Side-chain swaps in a nanobody against a Twortvirinae transcriptional regulator

The starting design is a 125-residue nanobody (VHH) that sits against a largely helical patch of a transcriptional regulator from Twortvirinae, using all three CDR loops and a little of its framework. Every structure and binding change described here is a computed prediction rather than a measurement.

Target sequence: MKRMEFEKGESTKQAVEKAVEKYLAKQDRLVPVKEAYEVLSQTNATVARMTYEGFEKIAREQLTEHAMKYM

Starting nanobody: QVQLVESGGGSVQAGGSLRLSCAASGSTLDPDAMGWFRQAPGKEREGVAALLVSTGRTYYADSVKGRFTVSLDNAKNTVYLQMNSLKPEDTALYYCAAFDYSSGRPIGQEAWNYWGQGTQVTVSA

In silico complex, binder last:
């Protein structure tokens, strides 16, 4: 069902959160927010359209939660 | 000017309990996480417990899981560490710390950028 494959409903926030979650699942260390942005802005269309500040505001909670694992 | 002040340390016998408090003072502290670290003589400082301020989710070192509980009183900007079933190996200087992305510090080892002076906990056999 090709029409159903293009269903709109994913917000910018949801897209960023998914990208960050997927990226962090591959990491076994505390990840600098600037490093995450540099990688994701080159590999994810939604993040590529964002400023660093916009990315950080959305990703901040996920990155902080990830960092707690490596305190 | 952010100040973290720990209190509640002391001496107890093994099996005892203590409750540490960490009060944050200053005009604008809005941390992403609050946490407790400890350092025993001759050892590296280690993380003990942390709390994510936005959700209340908690994180614990394996050595303290089930015995220690971290909590936060947002109204008083105070974080607590309830320590139960204390063991001699819990003897250390306990530090409160705050994690704050907005401080401009890089993520990683230096992300905990506000520290208290520490409170001593001594557990006798």
């Amino acid at each position: 069902m090709k029409r159903m494959e293009f269903e709109k409903g994913e917000s910018t926030k949801q897209a960023v959160e998914k990208a960050v979650e997927k990226y962090l699942a591959k990491q076994d260390r505390l990840v600098p927010v600037k490093e995450a942005y540099e990688v994701l802005s080159q590999t994810n269309a939604t993040v590529a359209r964002m400023t660093y500040e916009g990315f950080e505001k959305i990703a901040r909670e996920q990155l902080t939660e990830h960092a707690m694992k490596y305190m | 000017q952010v100040q973290l002040v720990e209190s509640g340390g002391g001496s107890v016998q093994a099996g005892g309990s203590l409750r540490l408090s960490c009060a944050a003072s200053g005009s604008t502290l809005d941390p992403d996480a609050m946490g407790w670290f400890r350092q025993a003589p001759g050892k590296e400082r280690e993380g003990v417990a942390a709390l994510l301020v936005s959700t209340g989710r908690t994180y614990y070192a394996d050595s303290v899981k089930g015995r220690f509980t971290v909590s936060l009183d947002n109204a008083k900007n105070t974080v607590y560490l309830q320590m139960n079933s204390l063991k001699p190996e819990d003897t250390a200087l306990y530090y409160c710390a705050a994690f704050d992305y907005s401080s401009g510090r890089p993520i990683g080892q230096e992300a905990w950028n506000y520290w208290g002076q520490g409170t001593q906990v001594t557990v006798s056999a």

Numbering is sequential along each chain, with no antibody scheme applied. The nanobody's CDR1 meets target Arg60, Thr64 and Met68, while CDR2 covers the acidic Glu61 and Glu65 and extends toward Met71. CDR3 lies along the same helix and also reaches target Leu30, Pro32 and Val33. In the framework, Phe37 rests against target Met71. Each mutant is compared with the parent sequence, meaning the best design so far, and all swaps are in the nanobody.

The first mutant is F99L, in CDR3, where Phe99 lies against target Thr64 and Ala67. Predicted binding is about the same, so the parent sequence stays as it is. Leu99 keeps the contact with Thr64 but loses Ala67, and nanobody Tyr59 picks up target Lys69. A smaller hydrophobic side chain seems able to do much of the ring's job.

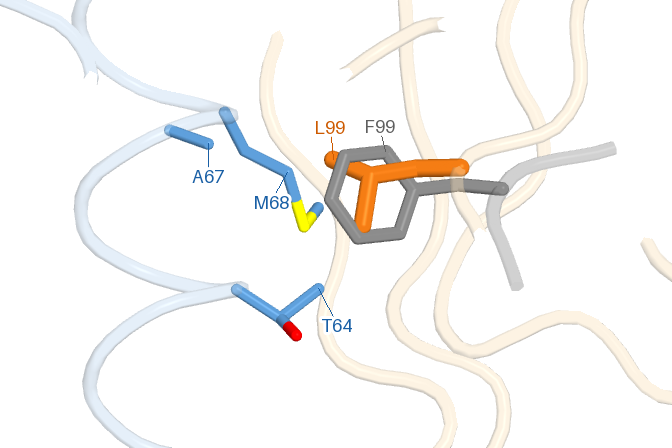
F99L beside target Thr64, Ala67 and Met68, with the old side chain in gray, the new one in orange and target residues in blue. Only one of the repeated predictions is pictured each time, with dashes for its possible hydrogen bonds; a bond that most other predictions lack is treated as absent in the text.

Y101R replaces a CDR3 tyrosine that nestles against target Val33, Arg60 and Leu63. This mutant is a poorer predicted binder. It cannot be placed reliably on the target, so any explanation rests on the parent's structure. Arginine probably suits the nonpolar Val33 and Leu63 less well than a ring does, and it brings a positive charge close to that of Arg60.

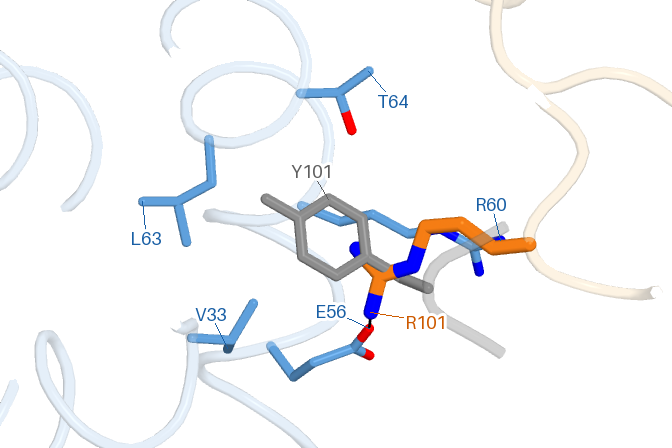
Y101R with target Val33, Glu56, Arg60, Leu63 and Thr64.

In CDR1, Asp32 forms a salt bridge with target Arg60 and also contacts Thr64. Swapping it for valine, D32V, gives a poorer predicted binder. The mutant's position on the target is uncertain, but valine has no charge with which to answer Arg60, and losing that pairing is the likely cost.

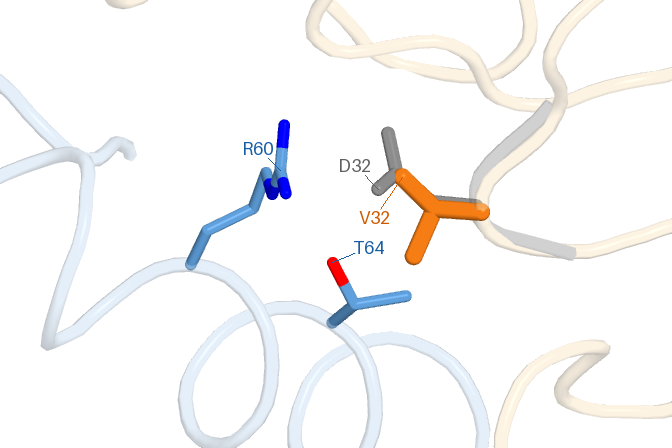
D32V next to target Arg60 and Thr64.

F99Q returns to the CDR3 phenylalanine over target Thr64 and Ala67, this time with a polar amide. The result is a poorer predicted binder, with no dependable structure of the complex. Since leucine is tolerated here and glutamine is not, the position appears to need nonpolar character more than it needs a ring.

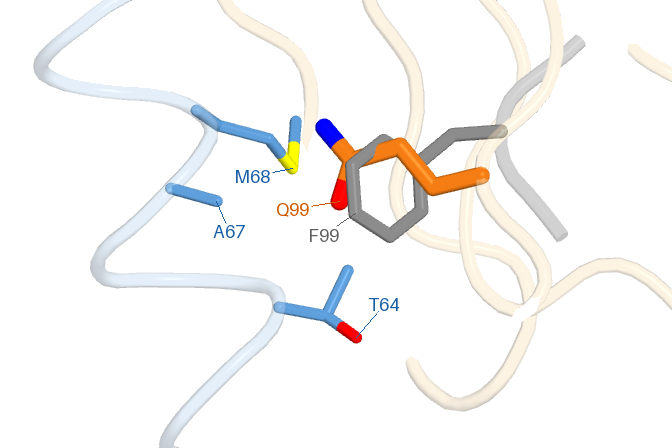
F99Q with target Thr64, Ala67 and Met68.

Next comes A33I, at a CDR1 alanine whose methyl group touches target Met68. As a predicted binder it is poorer than the parent sequence. Its contacts cannot be read with confidence, though a branched isoleucine may simply need more room than there is against the helix.

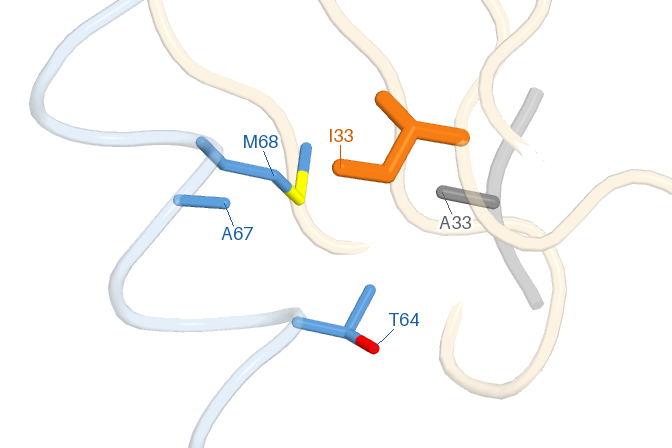
A33I alongside target Thr64, Ala67 and Met68.

D32I puts isoleucine in place of the CDR1 aspartate that pairs with target Arg60 and leans on Thr64. This too is a poorer predicted binder, and it settles into no clear arrangement. Valine and isoleucine both remove the charge, which points to the salt bridge, although both also branch close to the backbone and might disturb the loop.

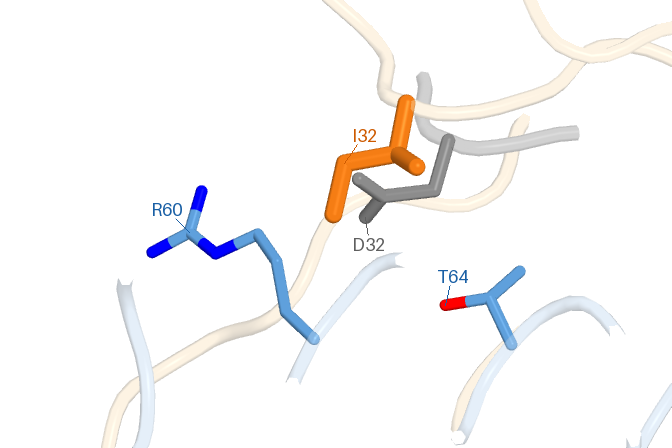
D32I near target Arg60 and Thr64.

With A33T, the CDR1 alanine against target Met68 becomes a threonine, smaller and more polar than isoleucine. The mutant comes out a poorer predicted binder, again without a trustworthy placement. A polar and a nonpolar replacement now fare alike, so their shared bulk and branching are the likelier problem.

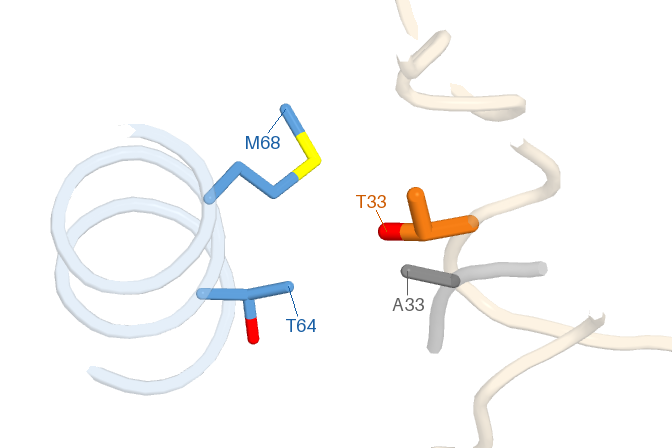
A33T beside target Thr64 and Met68.

Leu52 in CDR2 lies across target Glu61, Thr64 and Glu65, and L52F exchanges it for an aromatic ring. That makes a poorer predicted binder, whose binding geometry is unresolved. Leucine can fit against the carbon portions of these polar side chains, and a broader, rigid ring plausibly cannot follow the same surface.

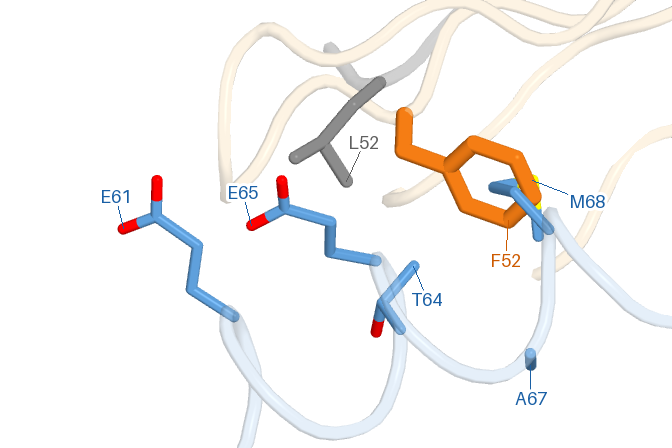
L52F, laid onto the earlier design's pose, with target Glu61, Thr64, Glu65, Ala67 and Met68.

A50V adds two methyl groups to the CDR2 alanine that meets target Met68 and Met71. The swap yields a poorer predicted binder, and no reliable complex emerges. Valine suits methionine chemically, so the trouble is probably space, with the target's long side chains already filling the room above the alanine.

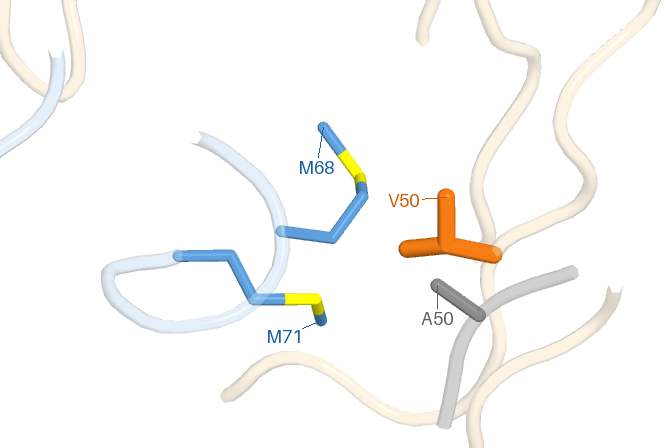
A50V with target Met68 and Met71.

R57A trims away the CDR2 arginine that lies along target Glu65 and forms a salt bridge with it. The mutant is neither a better nor a poorer predicted binder to any clear degree, and Arg57 is retained. Ala57 only grazes target Glu65 and Met68. This salt bridge apparently adds little overall, as often happens when water can solvate both charges.

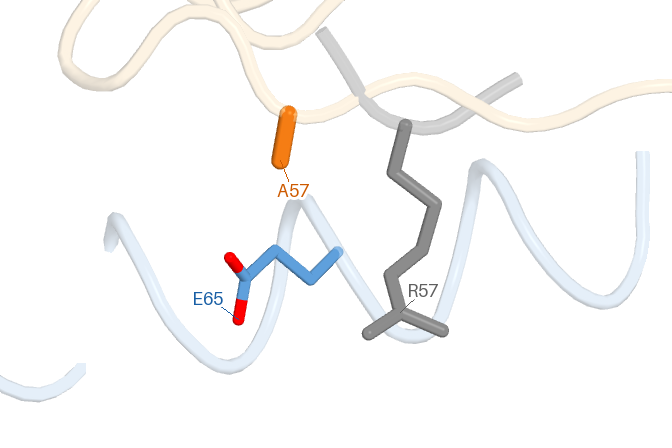
R57A next to target Glu65.

Toward the end of CDR3, Trp112 covers target Met68 and Met71, and W112F shrinks it to a single ring. The outcome is a poorer predicted binder. Where it would sit is unclear, but phenylalanine presumably offers the methionines less surface, or gives less support to the CDR3 loop itself.

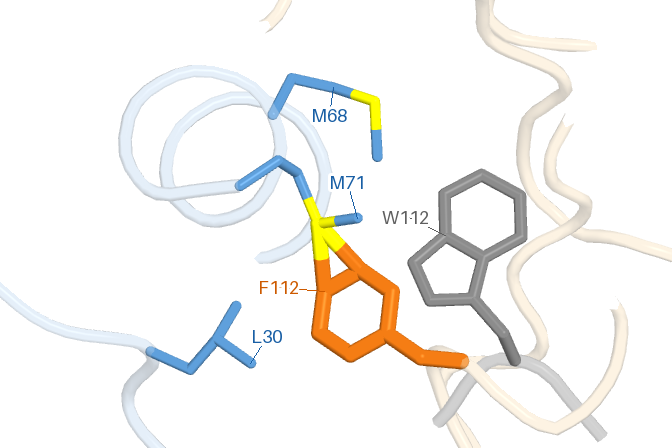
W112F with target Leu30, Met68 and Met71.

The next mutant carries two swaps, Y59N and I107G. In the parent sequence, still the starting design, Tyr59 of CDR2 rests on target Glu65 and Met68, while Ile107 of CDR3 touches target Leu30 and Pro32. The double mutant is a far better predicted binder and becomes the parent sequence. Asn59 contacts only Met68, and Gly107 makes no lasting contact with the target, so the contacts alone do not explain the gain. Removing bulk may relieve crowding, or glycine may let CDR3 bend more comfortably. Because the swaps arrive together, neither can be given the credit.

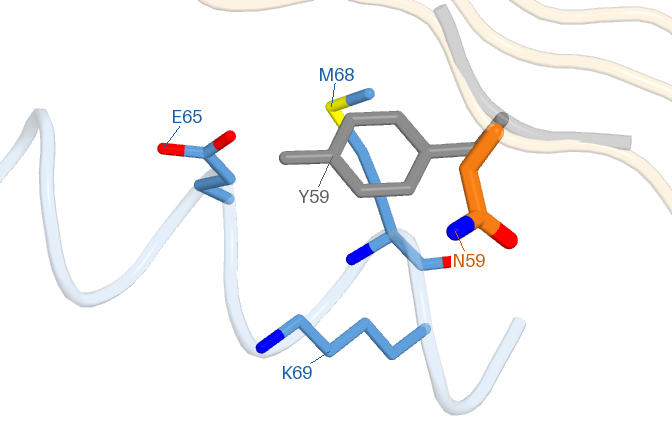
Y59N with target Glu65, Met68 and Lys69.

On this new background, S54H replaces the CDR2 serine that hydrogen-bonds to target Glu61. It is a poorer predicted binder, so serine stays. His54 has no consistent contact with the target. Histidine can donate a hydrogen bond, but its larger side chain probably cannot put the donor where the short hydroxyl reaches the glutamate.

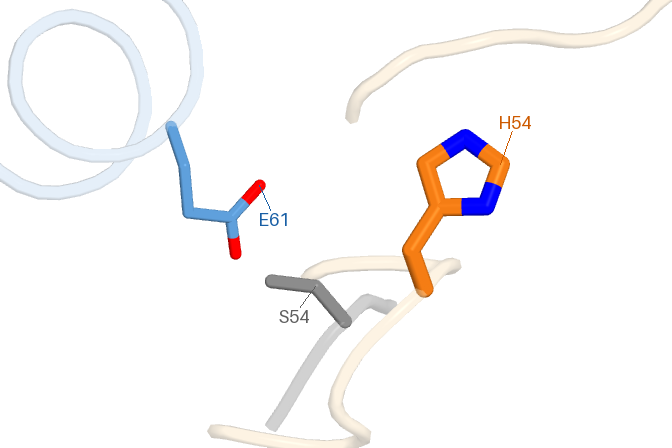
S54H beside target Glu61.

The neighbouring CDR2 residue, Thr55, only brushes target Glu61, and T55A reduces it to alanine. This gives a better predicted binder, and the swap joins the parent sequence. Ala55 itself still hardly touches Glu61, but nanobody Leu52 regains the contact it has with that glutamate in the starting design, and nanobody Arg57 forms a salt bridge to it. The benefit looks indirect, with a smaller residue perhaps letting the loop settle around Glu61.

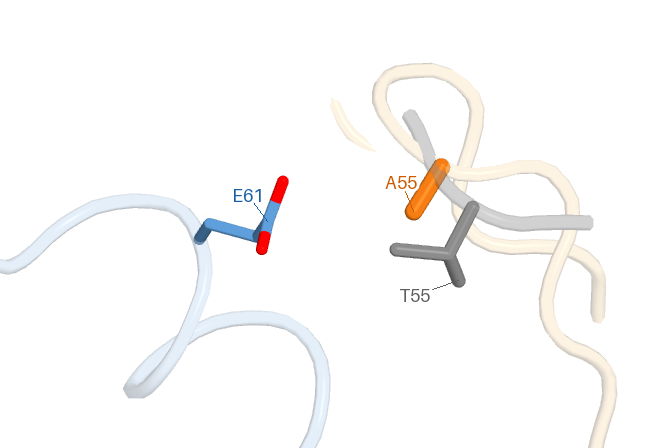
T55A near target Glu61.

L51F enlarges a CDR2 leucine that makes only glancing contact with target Met68. The mutant is a far poorer predicted binder. Phe51 finds no stable contact with the target, and the surroundings shift: nanobody Leu52 loses its packing against target Glu61, and Ser54 loses its hydrogen bond to it. New contacts from nanobody Ala55 to Glu61 and from Tyr101 to target Leu30 evidently do not compensate. Leu51 likely supports the shape of CDR2, which a bulkier ring distorts.

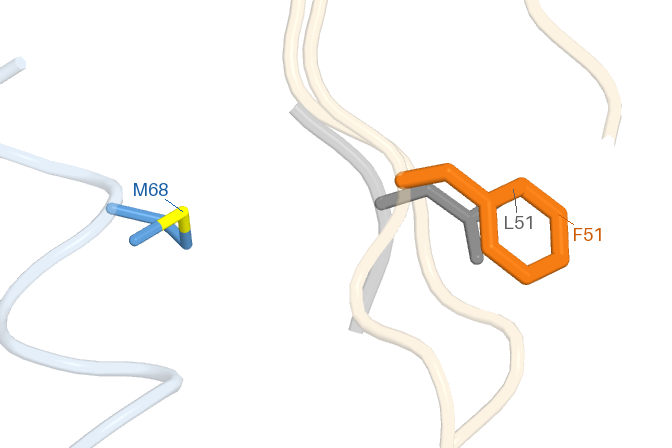
L51F with target Met68.

S54G removes the side chain of nanobody Ser54, the hydrogen-bond partner of target Glu61. A far poorer predicted binder results. Gly54 scarcely reaches the glutamate, and it may also loosen the loop. With both a larger and a smaller replacement losing the bond and faring worse, the serine hydroxyl appears to matter.

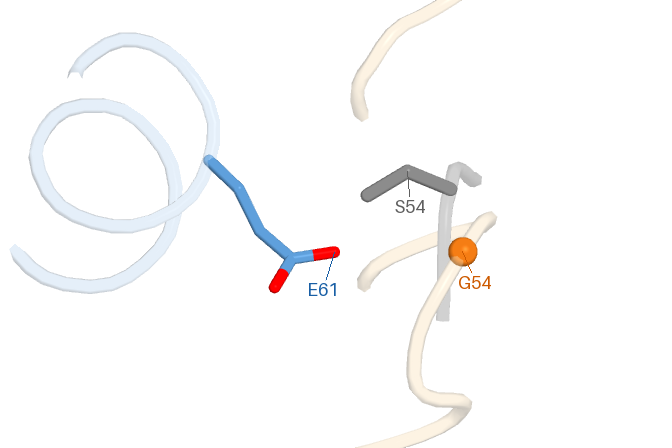
S54G next to target Glu61.

Y101W changes the CDR3 tyrosine, which in the current parent sequence hydrogen-bonds to the backbone of target Val31 and sits against Val33, Arg60, Leu63 and Thr64. The mutant is a better predicted binder and is carried forward. Trp101 gives up the Val31 bond but keeps the other contacts, spreads onto target Leu30 and Pro32, and hydrogen-bonds to Thr64. The larger ring system seems to fill the space between the target's loop and helix more fully. Together with the earlier arginine result, this suggests a preference for broad aromatic surface.

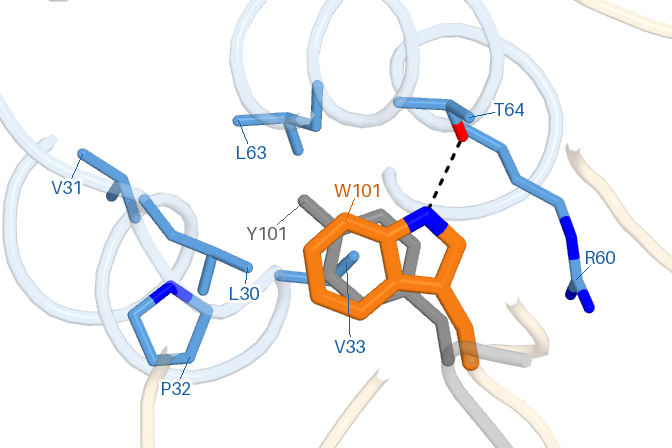
Y101W among target Leu30, Val31, Pro32, Val33, Arg60, Leu63 and Thr64.

N59F puts a ring back in CDR2, where Asn59 touches target Met68. Compared with the parent sequence, it is a poorer predicted binder. Phe59 reaches target Glu65 as well as Met68, and nanobody Phe99 and Trp112 gain contact with Met68. Elsewhere, nanobody Asp32 loses contact with target Thr64, Arg57 loses its salt bridge to target Glu61, and Ser102 loses a hydrogen bond to target Arg60. The ring may tip the nanobody toward Met68 at the expense of the polar contacts further along the helix. That fits a benefit from Y59N, though it does not separate that swap from I107G.

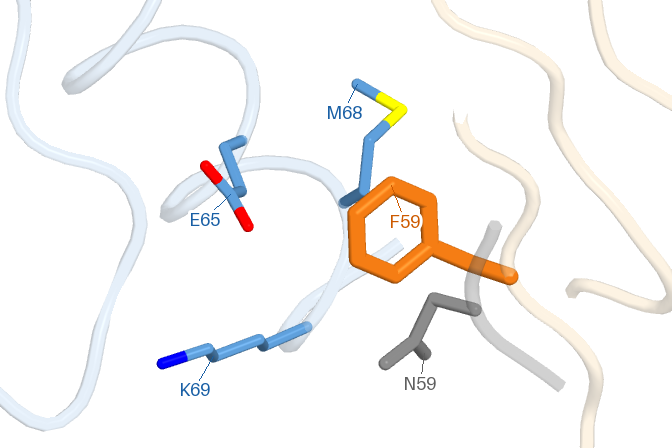
N59F with target Glu65, Met68 and Lys69.

The best design overall carries T55A, Y59N, Y101W and I107G. It is a far better predicted binder than the starting design, and its interface is modelled with confidence.

Final nanobody: QVQLVESGGGSVQAGGSLRLSCAASGSTLDPDAMGWFRQAPGKEREGVAALLVSAGRTNYADSVKGRFTVSLDNAKNTVYLQMNSLKPEDTALYYCAAFDWSSGRPGGQEAWNYWGQGTQVTVSA

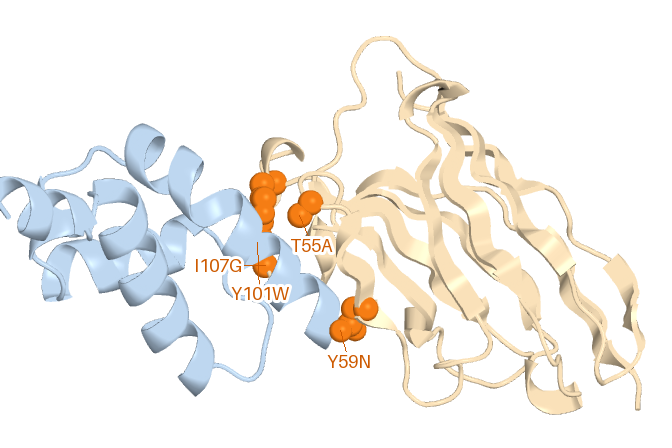
The whole final complex, with the target in pale blue, the nanobody in pale orange and the side chains that differ from the start as orange spheres.

For this target, the predictions favor a binder that follows the stretch from Arg60 to Met71 closely and also covers the patch around Leu30, Pro32 and Val33. On the nanobody, that means a large aromatic at position 101, preferably tryptophan, and a hydrophobic residue such as phenylalanine or leucine at 99. Target Arg60 is best met by Asp32, accompanied in the model by the nanobody's Asp100 and Ser102, while target Glu61 is best met by the short hydroxyl of Ser54. The salt bridge from nanobody Arg57 to target Glu65 looks dispensable, at least in the starting design.

Around target Met68 and Met71, the predictions favor alanine at nanobody positions 33 and 50, with tryptophan at 112. In CDR2 they also favor leucine at 51 and 52, alanine at 55 and asparagine at 59, the last introduced together with glycine at 107 in CDR3. The things to avoid are branched residues in place of Asp32, Ala33 or Ala50, a polar amide at 99, a positive charge at 101, loss of the hydroxyl at 54, and phenylalanine at 51, 52, 59 or 112. Among the swaps tried, extra bulk improves predicted binding only as tryptophan at 101.